# Sequential mutations of a nanobody against a plasmid pRiA4b Orf3-like domain-containing protein

The target was the plasmid pRiA4b Orf3-like domain-containing protein from Gammaproteobacteria. Residues are numbered sequentially along each chain as shown.

Target sequence: MIHTIHLKLLDGMNANHAWGCSIELPSDFSLEEVHLAIQNALEFDDDHMYEFSISNSIRGKNVSEYTCDSDEIYKTTIENILESSKGKKIYYLFDYGDNWVFQISRSRKKPFTAELDTFYPRVIDESGVKPIQYPDWEE

Starting nanobody, the first reference: EVQLVESGGGLVQTGDSLRLSCAASGSIYSGSIMAWFRQAPGKQRELVARVFGADSTTYADFAKVRFTISRDTAKQTVYLQMSSLRPEDTAVYYCAVSRGPDDYWGQGTQVTVSS

Backbone model:
Amino acid sequence: MIHTIHLKLLDGMNANHAWGCSIELPSDFSLEEVHLAIQNALEFDDDHMYEFSISNSIRGKNVSEYTCDSDEIYKTTIENILESSKGKKIYYLFDYGDNWVFQISRSRKKPFTAELDTFYPRVIDESGVKPIQYPDWEE
Amino acid sequence: EVQLVESGGGLVQTGDSLRLSCAASGSIYSGSIMAWFRQAPGKQRELVARVFGADSTTYADFAKVRFTISRDTAKQTVYLQMSSLRPEDTAVYYCAVSRGPDDYWGQGTQVTVSS
């Protein structure tokens, strides 16, 4: 089954503009695979550590944390984290130096059967100004 | 704009090995996803394997044991090493790249496995 998630830029050293997209991805993607799909959507280099967290707010106390060096990043699926985060928010943090923070949320679109002739994960509904991971210094 | 050129297809016998190559021209980020798909006669095109980032790979069930995907980031090239080929592996093999919302496809290379 294919799930649709929303990704929204919330913070970052170089996060100067609003941005978001939706990603269609297999429901059994691990959090590592979700991370890689997000890196592809951003056109970032996947060159830093990352984590997922569940919390009431971006600066609130985390209920759960999934760091890239833990076994849980490979065991927990997107379907699992969406279910376990009911009533709370999911955050994706990339690069502890530049502090890129995104919110992940469930789409109202129902899960659907994957199409064989389609490349998943698939980025749709992109809006705003795509962030630049390493802008020129004059910016 | 990304252009993809597959090579390495051909006619081989059951049990043979074959290595497919796909060279990408144009700008590809290291976070881009590269993949091989195949289309057998009368069937829909299906995923064979994909590679994420540096070395995270996913294989279709039929490919898990016999096929290996790899990439050379410096050359912007993805490979598919196919071993123990069977007649049912006969298909056009397509290279594909996902870069953000854009997907790019090659023209395909024919692989024919005779019994």
């Amino acid at each position: 089954m294919i799930h649709t998630i929303h990704l929204k830029l919330l913070d970052g050293m170089n996060a100067n503009h609003a941005w978001g997209c939706s990603i269609e991805l297999p429901s059994d993607f691990s959090l590592e695979e979700v991370h890689l799909a997000i890196q592809n959507a951003l056109e970032f280099d996947d060159d830093h550590m990352y984590e997922f967290s569940i919390s009431n707010s971006i600066r609130g106390k985390n209920v759960s944390e999934y760091t890239c060096d833990s076994d849980e990043i490979y065991k927990t699926t997107i379907e699992n984290i969406l279910e376990s985060s009911k009533g709370k928010k999911i955050y994706y943090l990339f690069d502890y130096g530049d502090n890129w923070v995104f919110q992940i949320s469930r789409s109202r679109k129902k899960p659907f059967t994957a199409e064989l002739d389609t490349f998943y994960p698939r980025v749709i509904d992109e809006s705003g100004v795509k962030p630049i991971q390493y802008p020129d210094w004059e910016e | 704009e990304v252009q993809l050129v597959e090579s390495g297809g051909g006619l081989v016998q059951t049990g043979d090995s074959l290595r497919l190559s796909c060279a990408a021209s144009g700008s590809i980020y290291s976070g881009s996803i590269m993949a091989w798909f195949r289309q057998a006669p009368g069937k829909q095109r299906e995923l064979v394997a994909r590679v994420f980032g540096a070395d995270s790979t996913t294989y279709a069930d039929f490919a898990k044991v016999r096929f290996t995907i790899s990439r050379d980031t410096a050359k912007q090239t993805v490979y598919l090493q196919m071993s123990s080929l069977r007649p049912e592996d006969t298909a056009v093999y397509y290279c594909a790249v996902s870069r953000g919302p854009d997907d790019y496809w090659g023209q395909g290379t024919q692989v024919t496995v005779s019994s």

The structures and binding outcomes described here all came from computational prediction; none was measured in an experiment.

## 1. G100S + P101N

Against the target, the G100S + P101N mutant was predicted to perform worse than the reference, which stayed unchanged. Both residues sit in CDR3, the third of the nanobody's variable binding loops. In the reference, G100 shared a backbone-to-backbone hydrogen bond with the target's N40, and P101 lay against V123. The mutant kept both contacts and added more: S100 hydrogen-bonded to the backbone of A41 and to K130, and N101 to E126. However, the binder's S98 lost its hydrogen bond to N40. The gains did not explain the result; that loss may have contributed, and the two mutations cannot be separated.

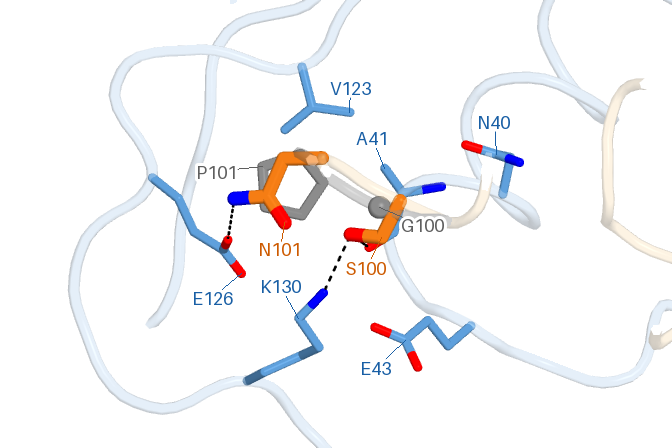
Close-up of G100S + P101N, with the old side chains in gray, the new ones in orange and the target's N40, A41, E43, V123, E126 and K130 in blue. Throughout, dashed lines are the polar contacts of just the one model drawn; the text counts only contacts that most of the models share.

## 2. S98V

The mutation evaluated here was S98V, and the resulting mutant was predicted to be a much looser binder of the target than the reference, which was retained. S98 lies in CDR3, where it hydrogen-bonded to the target's N40 and rested against F119. V98 still touched F119 but made no hydrogen bond to N40, and the binder's D103 also lost its contact with F119. The likely reason is polarity: valine's side chain is purely hydrocarbon and cannot replace the hydrogen bond of serine.

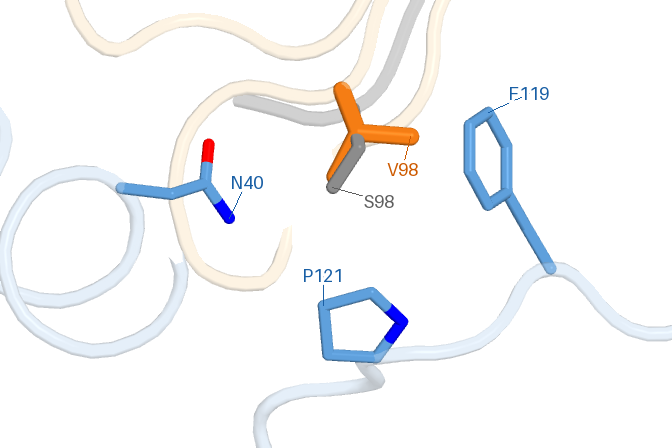
Close-up of S98V beside the target's N40, F119 and P121.

## 3. S98D

With S98D made, the mutant was predicted to grip the target far more loosely than the reference did, so S98 was kept. The serine had combined a hydrogen bond to the target's N40 with contact against the aromatic ring of F119. For D98 the model gave no placement reliable enough to compare contact by contact. Aspartate is polar, but it brings a negative charge to a target surface that already carries acidic residues such as E43. Repulsion is therefore a plausible, unconfirmed reason.

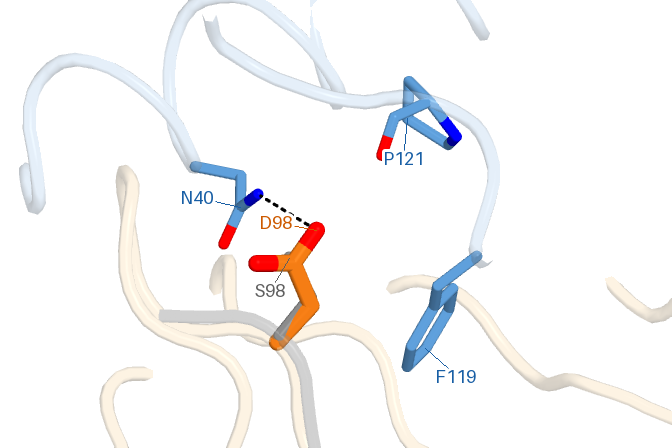
Close-up of S98D beside the target's N40, F119 and P121.

## 4. R99L

Against the target, the R99L mutant was predicted to perform worse than the reference, which was not replaced. R99, in CDR3, made only marginal contact with the target's N40 and E43 in this reference. L99 kept a marginal contact with N40 and lost the one with E43, while the neighboring G100 lost its backbone-to-backbone hydrogen bond with N40. Leucine removes a positive charge from the vicinity of an acidic target residue, which may account for part of the decline.

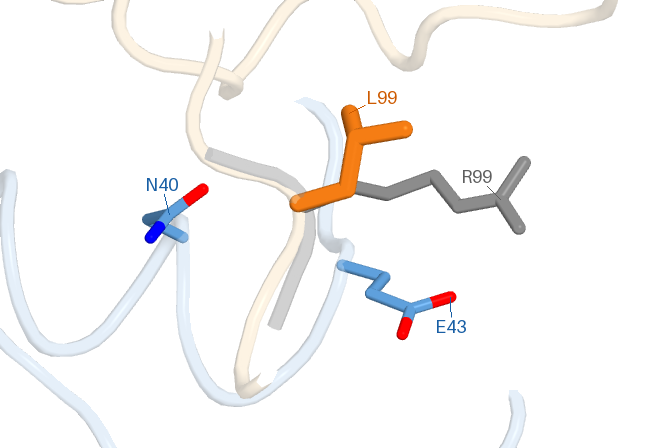
Close-up of R99L beside the target's N40 and E43.

## 5. Y29K

The mutation evaluated here was Y29K, and the resulting mutant was predicted to be a tighter binder of the target than the reference. It became the new reference, and K29 was carried forward. Position 29 is in CDR1, the first variable loop, where the tyrosine had lain against the target's E43. K29 kept that contact and added a salt bridge with the target's D45. A positively charged side chain probably suits this spot because two acidic target residues are within its reach, whereas tyrosine is uncharged.

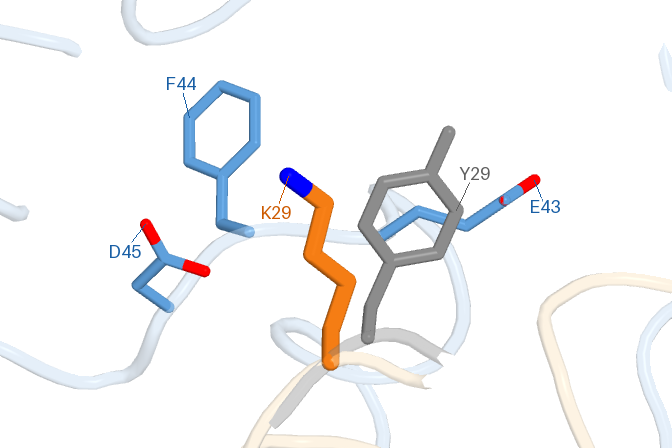
Close-up of Y29K beside the target's E43, F44 and D45.

## 6. S32K

With S32K made, the mutant was predicted to grip the target more loosely than the reference did, and S32 was retained. This CDR1 residue only grazed the target's N40, and K32 did no more. Elsewhere, the binder's R99 lost its contact with E43, and the backbone of G100 lost a hydrogen bond to N40. Unlike K29, K32 gained no acidic partner, so its added charge was probably not repaid. Why the CDR3 contacts were lost is not clear from the model.

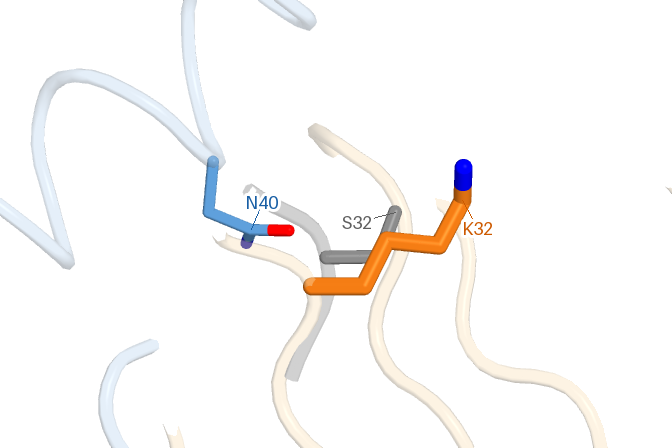
Close-up of S32K beside the target's N40.

## 7. G100D + D103W

Against the target, the G100D + D103W mutant was predicted to perform far worse than the reference, which remained in place. Both positions are in CDR3. The backbone of G100 had made two hydrogen bonds with the target's N40, one of them to N40's own backbone, and D103 had touched F119. Neither new side chain was placed with enough confidence for its contacts to be read. The pair exchanged the smallest residue for a charged one and a modest side chain for a very large one. Either change could have been disruptive, and the result does not show which mattered.

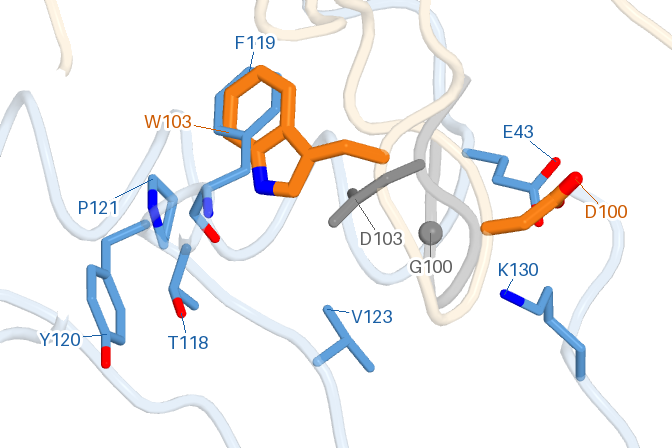
Close-up of G100D + D103W, laid onto the earlier design's pose, with the target's E43, T118, F119, Y120, P121, V123 and K130.

## 8. A96M

The mutation evaluated here was A96M, and the resulting mutant was predicted to be a looser binder of the target than the reference, so A96 was kept. A96 sits in CDR3 against the target's F119. M96 still touched F119, and the binder's R50 gained contact with the same ring. In exchange, A35 and D103 both lost their contacts with F119, and the salt bridge between K29 and the target's D45 disappeared. Methionine is much larger than alanine, so it may have crowded out neighbors that shared the ring.

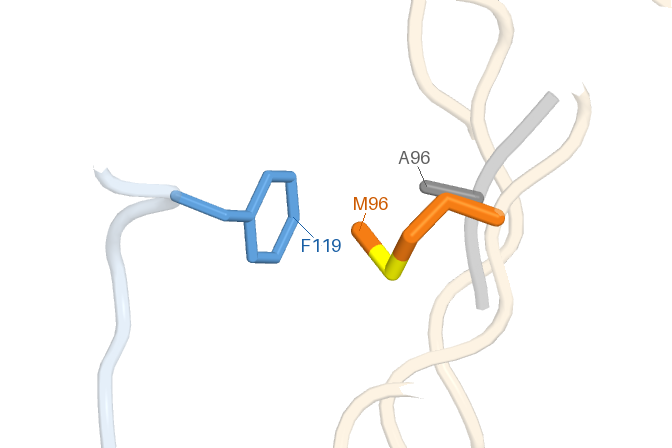
Close-up of A96M beside the target's F119.

## 9. R99G

With R99G made, the mutant was predicted to grip the target far more loosely than the reference did, and R99 was retained. In this reference, the CDR3 arginine lay against the target's E43 and formed a salt bridge with it. G99 made only faint contact with N40 and E43. Other contacts went too: R45 with D117, P101 with V123, and the backbone-to-backbone hydrogen bond between G100 and N40. Glycine has no side chain with which to answer the charge of E43, a probable contributor to the drop.

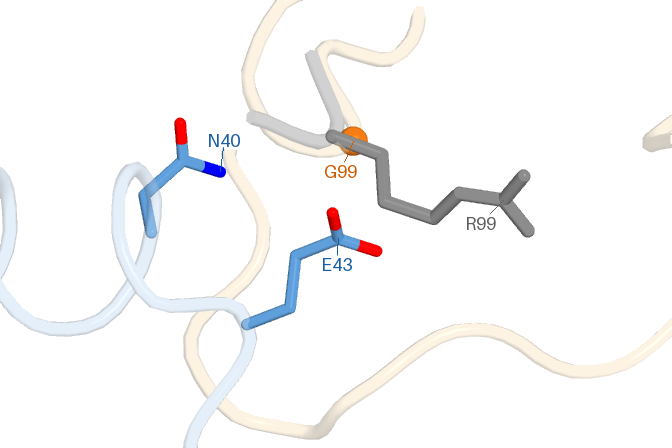
Close-up of R99G beside the target's N40 and E43.

## 10. K29R + G100S

Against the target, the K29R + G100S mutant was predicted to perform far worse than the reference, which was unchanged. In CDR1, R29 kept the lysine's contact with the target's E43 and its salt bridge with D45, and added a hydrogen bond to the backbone of E43. In CDR3, S100 lost both of G100's hydrogen bonds with N40 and instead touched V123. The binder's T58 gained contact with E33, but S30, S98 and R99 lost theirs with D45, N40 and E43, respectively. The contacts lost around N40 are a likely part of the cause, though the paired mutations leave the blame unassigned.

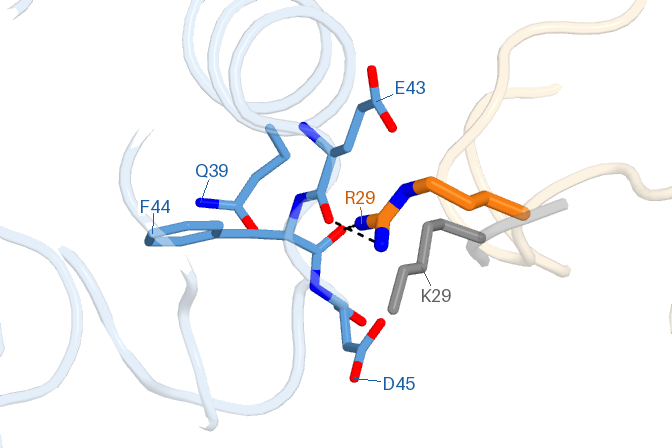
Close-up of K29R beside the target's Q39, E43, F44 and D45.

## 11. S30G

The mutation evaluated here was S30G, and the resulting mutant was predicted to be about as tight a binder of the target as the reference, which was kept. The side chain of S30, in CDR1, had hydrogen-bonded to the backbone of the target's D45. With G30, the binder's backbone made a hydrogen bond to D45 instead, and G31 gained a backbone-to-backbone one with F44. K29 lost its salt bridge with D45. These gains and losses may roughly have offset one another.

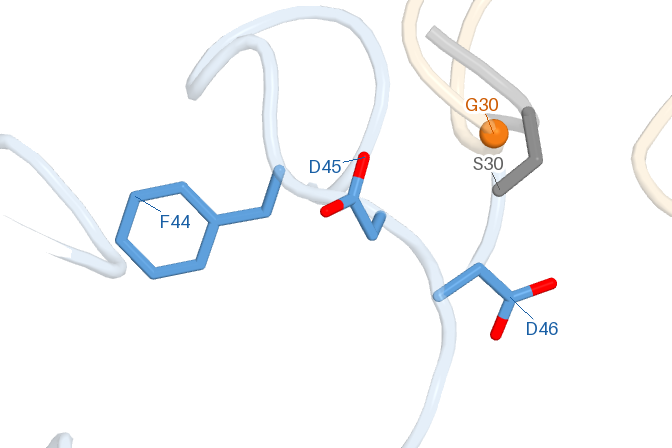
Close-up of S30G beside the target's F44, D45 and D46.

## 12. F52L

With F52L made, the mutant was predicted to grip the target more tightly than the reference did. It became the new reference, with L52 joining K29. Position 52 is in CDR2, the second variable loop, where the phenylalanine had touched the target's F29, E33, L36 and P121. L52 kept the first three contacts and lost the one with P121, so the contact list does not explain the improvement. Leucine is still apolar but smaller, and may simply fit this greasy patch better.

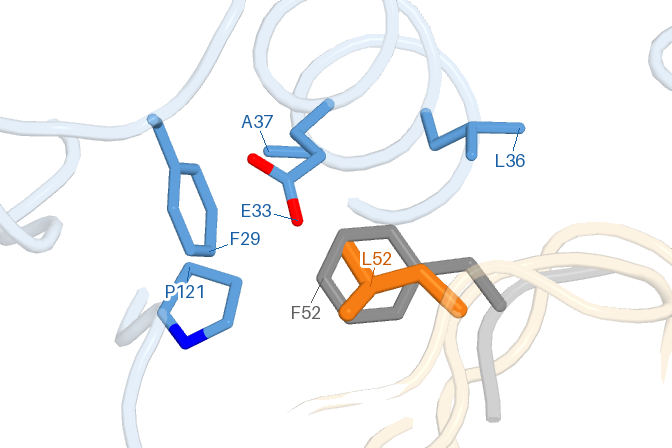
Close-up of F52L beside the target's F29, E33, L36, A37 and P121.

## 13. S30R

Against the target, the S30R mutant was predicted to perform on a par with the reference, so S30 was retained. The serine's hydrogen bond to the backbone of the target's D45 was lost, and R30 lay against D45 instead. Arginine's positive charge is compatible with this acidic residue, but no salt bridge was modeled. The new contact may have done no more than make up for the old one.

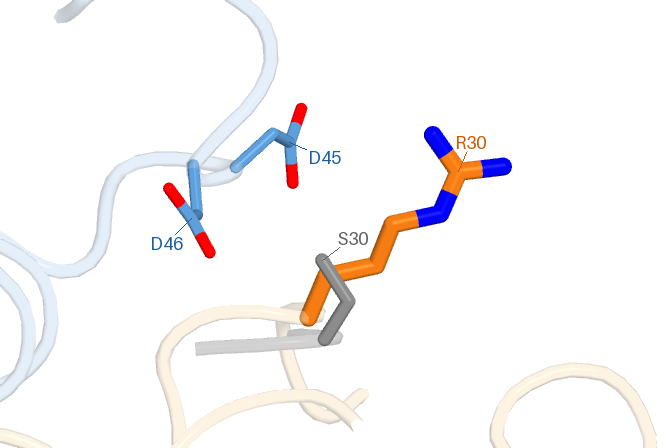
Close-up of S30R beside the target's D45 and D46.

## 14. S98I

The mutation evaluated here was S98I, and the resulting mutant was predicted to be a much looser binder of the target than the reference, which stayed in place. As before, the CDR3 serine had bonded to the target's N40 while resting against F119. I98 kept only the F119 contact, and D103 lost its own contact with that ring. Isoleucine, like valine at this position, cannot hydrogen-bond through its side chain, which probably left N40 unsatisfied.

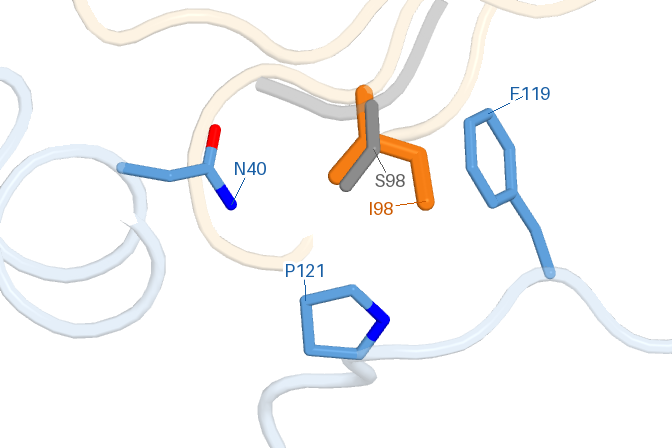
Close-up of S98I beside the target's N40, F119 and P121.

## 15. M34L + R50I

With M34L + R50I made, the mutant was predicted to grip the target more loosely than the reference did, and neither mutation was kept. M34, in CDR1, had grazed the target's F119, and L34 did the same. R50, in CDR2, had lain against F29 and hydrogen-bonded to the backbone of Y120; I50 touched F119 instead. L52 gained contact with P121, while the backbone of G100 lost a hydrogen bond to N40. Isoleucine cannot replace arginine's hydrogen bond, a plausible factor, but the mutations were not tested apart.

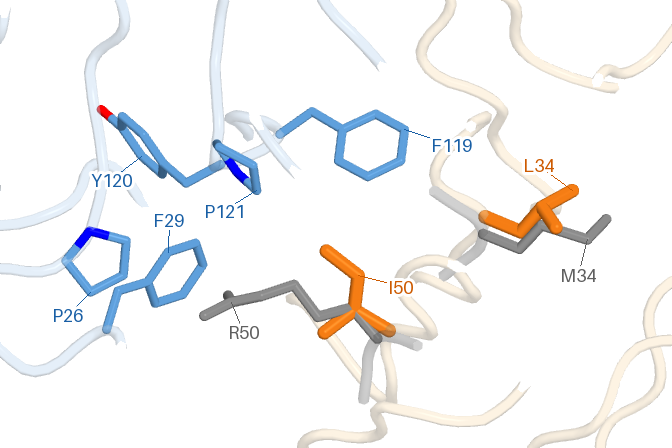
Close-up of M34L + R50I beside the target's P26, F29, F119, Y120 and P121.

## 16. P101V

Against the target, the P101V mutant was predicted to perform on a par with the reference, so P101 remained. This CDR3 proline had lain against the target's V123. V101 kept that contact and also touched E126, while the binder's R50 gained contact with Y120. One modest apolar side chain had replaced another beside an apolar target residue, which probably explains why little changed.

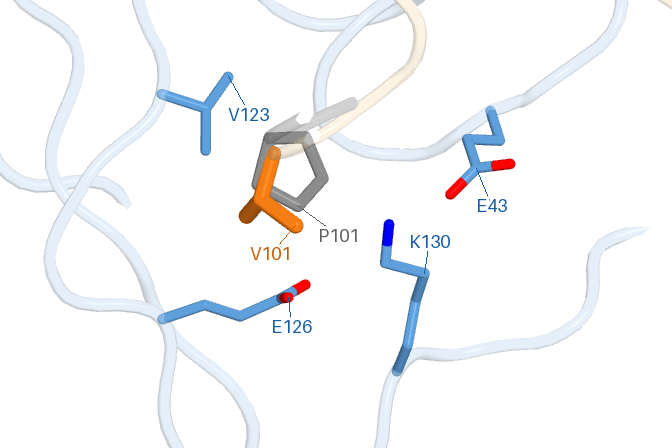
Close-up of P101V beside the target's E43, V123, E126 and K130.

## 17. G31S + T58N

The mutations evaluated here were G31S + T58N, and the resulting mutant was predicted to be a tighter binder of the target than the reference. It became the new reference, with both mutations carried forward. In CDR1, G31 had only skimmed the target's L36 and N40; S31 lay against Q39 and hydrogen-bonded to the backbone of F44. In CDR2, T58 had little contact with E33, whereas N58 hydrogen-bonded to it. Added polar contacts are a likely reason, but the share due to each mutation is unknown.

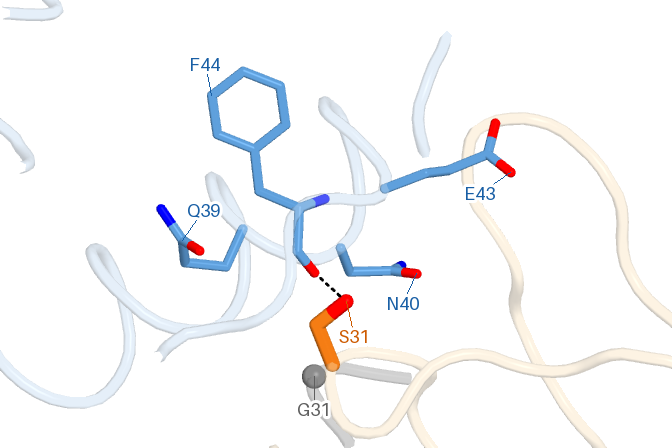
Close-up of G31S beside the target's Q39, N40, E43 and F44.

## The overall best design

The best design overall was this last reference, which carried Y29K, G31S, F52L and T58N. It was predicted to bind far better than the starting nanobody.

Best design: EVQLVESGGGLVQTGDSLRLSCAASGSIKSSSIMAWFRQAPGKQRELVARVLGADSTNYADFAKVRFTISRDTAKQTVYLQMSSLRPEDTAVYYCAVSRGPDDYWGQGTQVTVSS

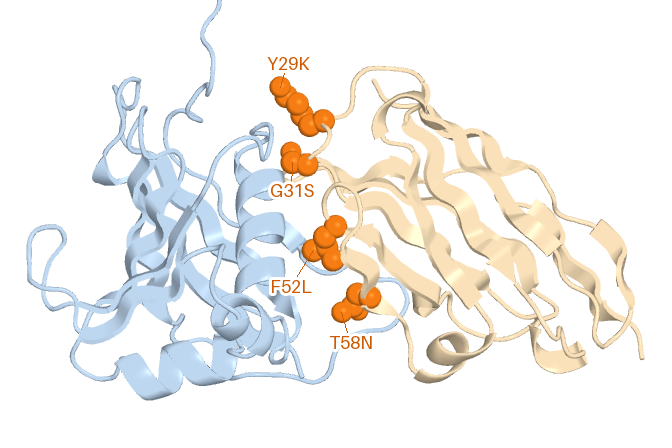
The whole complex of the best design, with the target in pale blue, the binder in pale orange and the side chains that differ from the start as orange spheres.

## What this target favors in a binder

The predictions favor a CDR3 that keeps a small, uncharged, hydrogen-bonding side chain at position 98, facing the target's N40 and F119. Valine, isoleucine and aspartate there were all far worse. They also favor arginine at 99, opposite E43, since both leucine and glycine lowered the predicted binding. Glycine at 100 looks worth keeping for its backbone hydrogen bonds with N40, although it was only ever changed alongside another residue. Position 96 favors a small side chain next to F119, and position 101 accepted either proline or valine against V123.

In CDR1, the predictions favor a positive charge at 29, near E43 and D45. Lysine is the supported choice, because arginine was tried only together with G100S. Position 30 was tolerant, while lysine at 32 was unfavorable. In CDR2, leucine suited position 52, beside F29 and L36, better than phenylalanine. Arginine at 50 appears useful, but with less certainty, as it was changed only together with M34. Serine at 31 and asparagine at 58 were favored as a pair.

Overall, the predictions favor positive charge where an acidic target residue is within reach, small side chains around F119, and intact hydrogen bonding to N40. They advise against apolar or acidic replacements at 98, loss of the charge at 99, and added bulk at 96.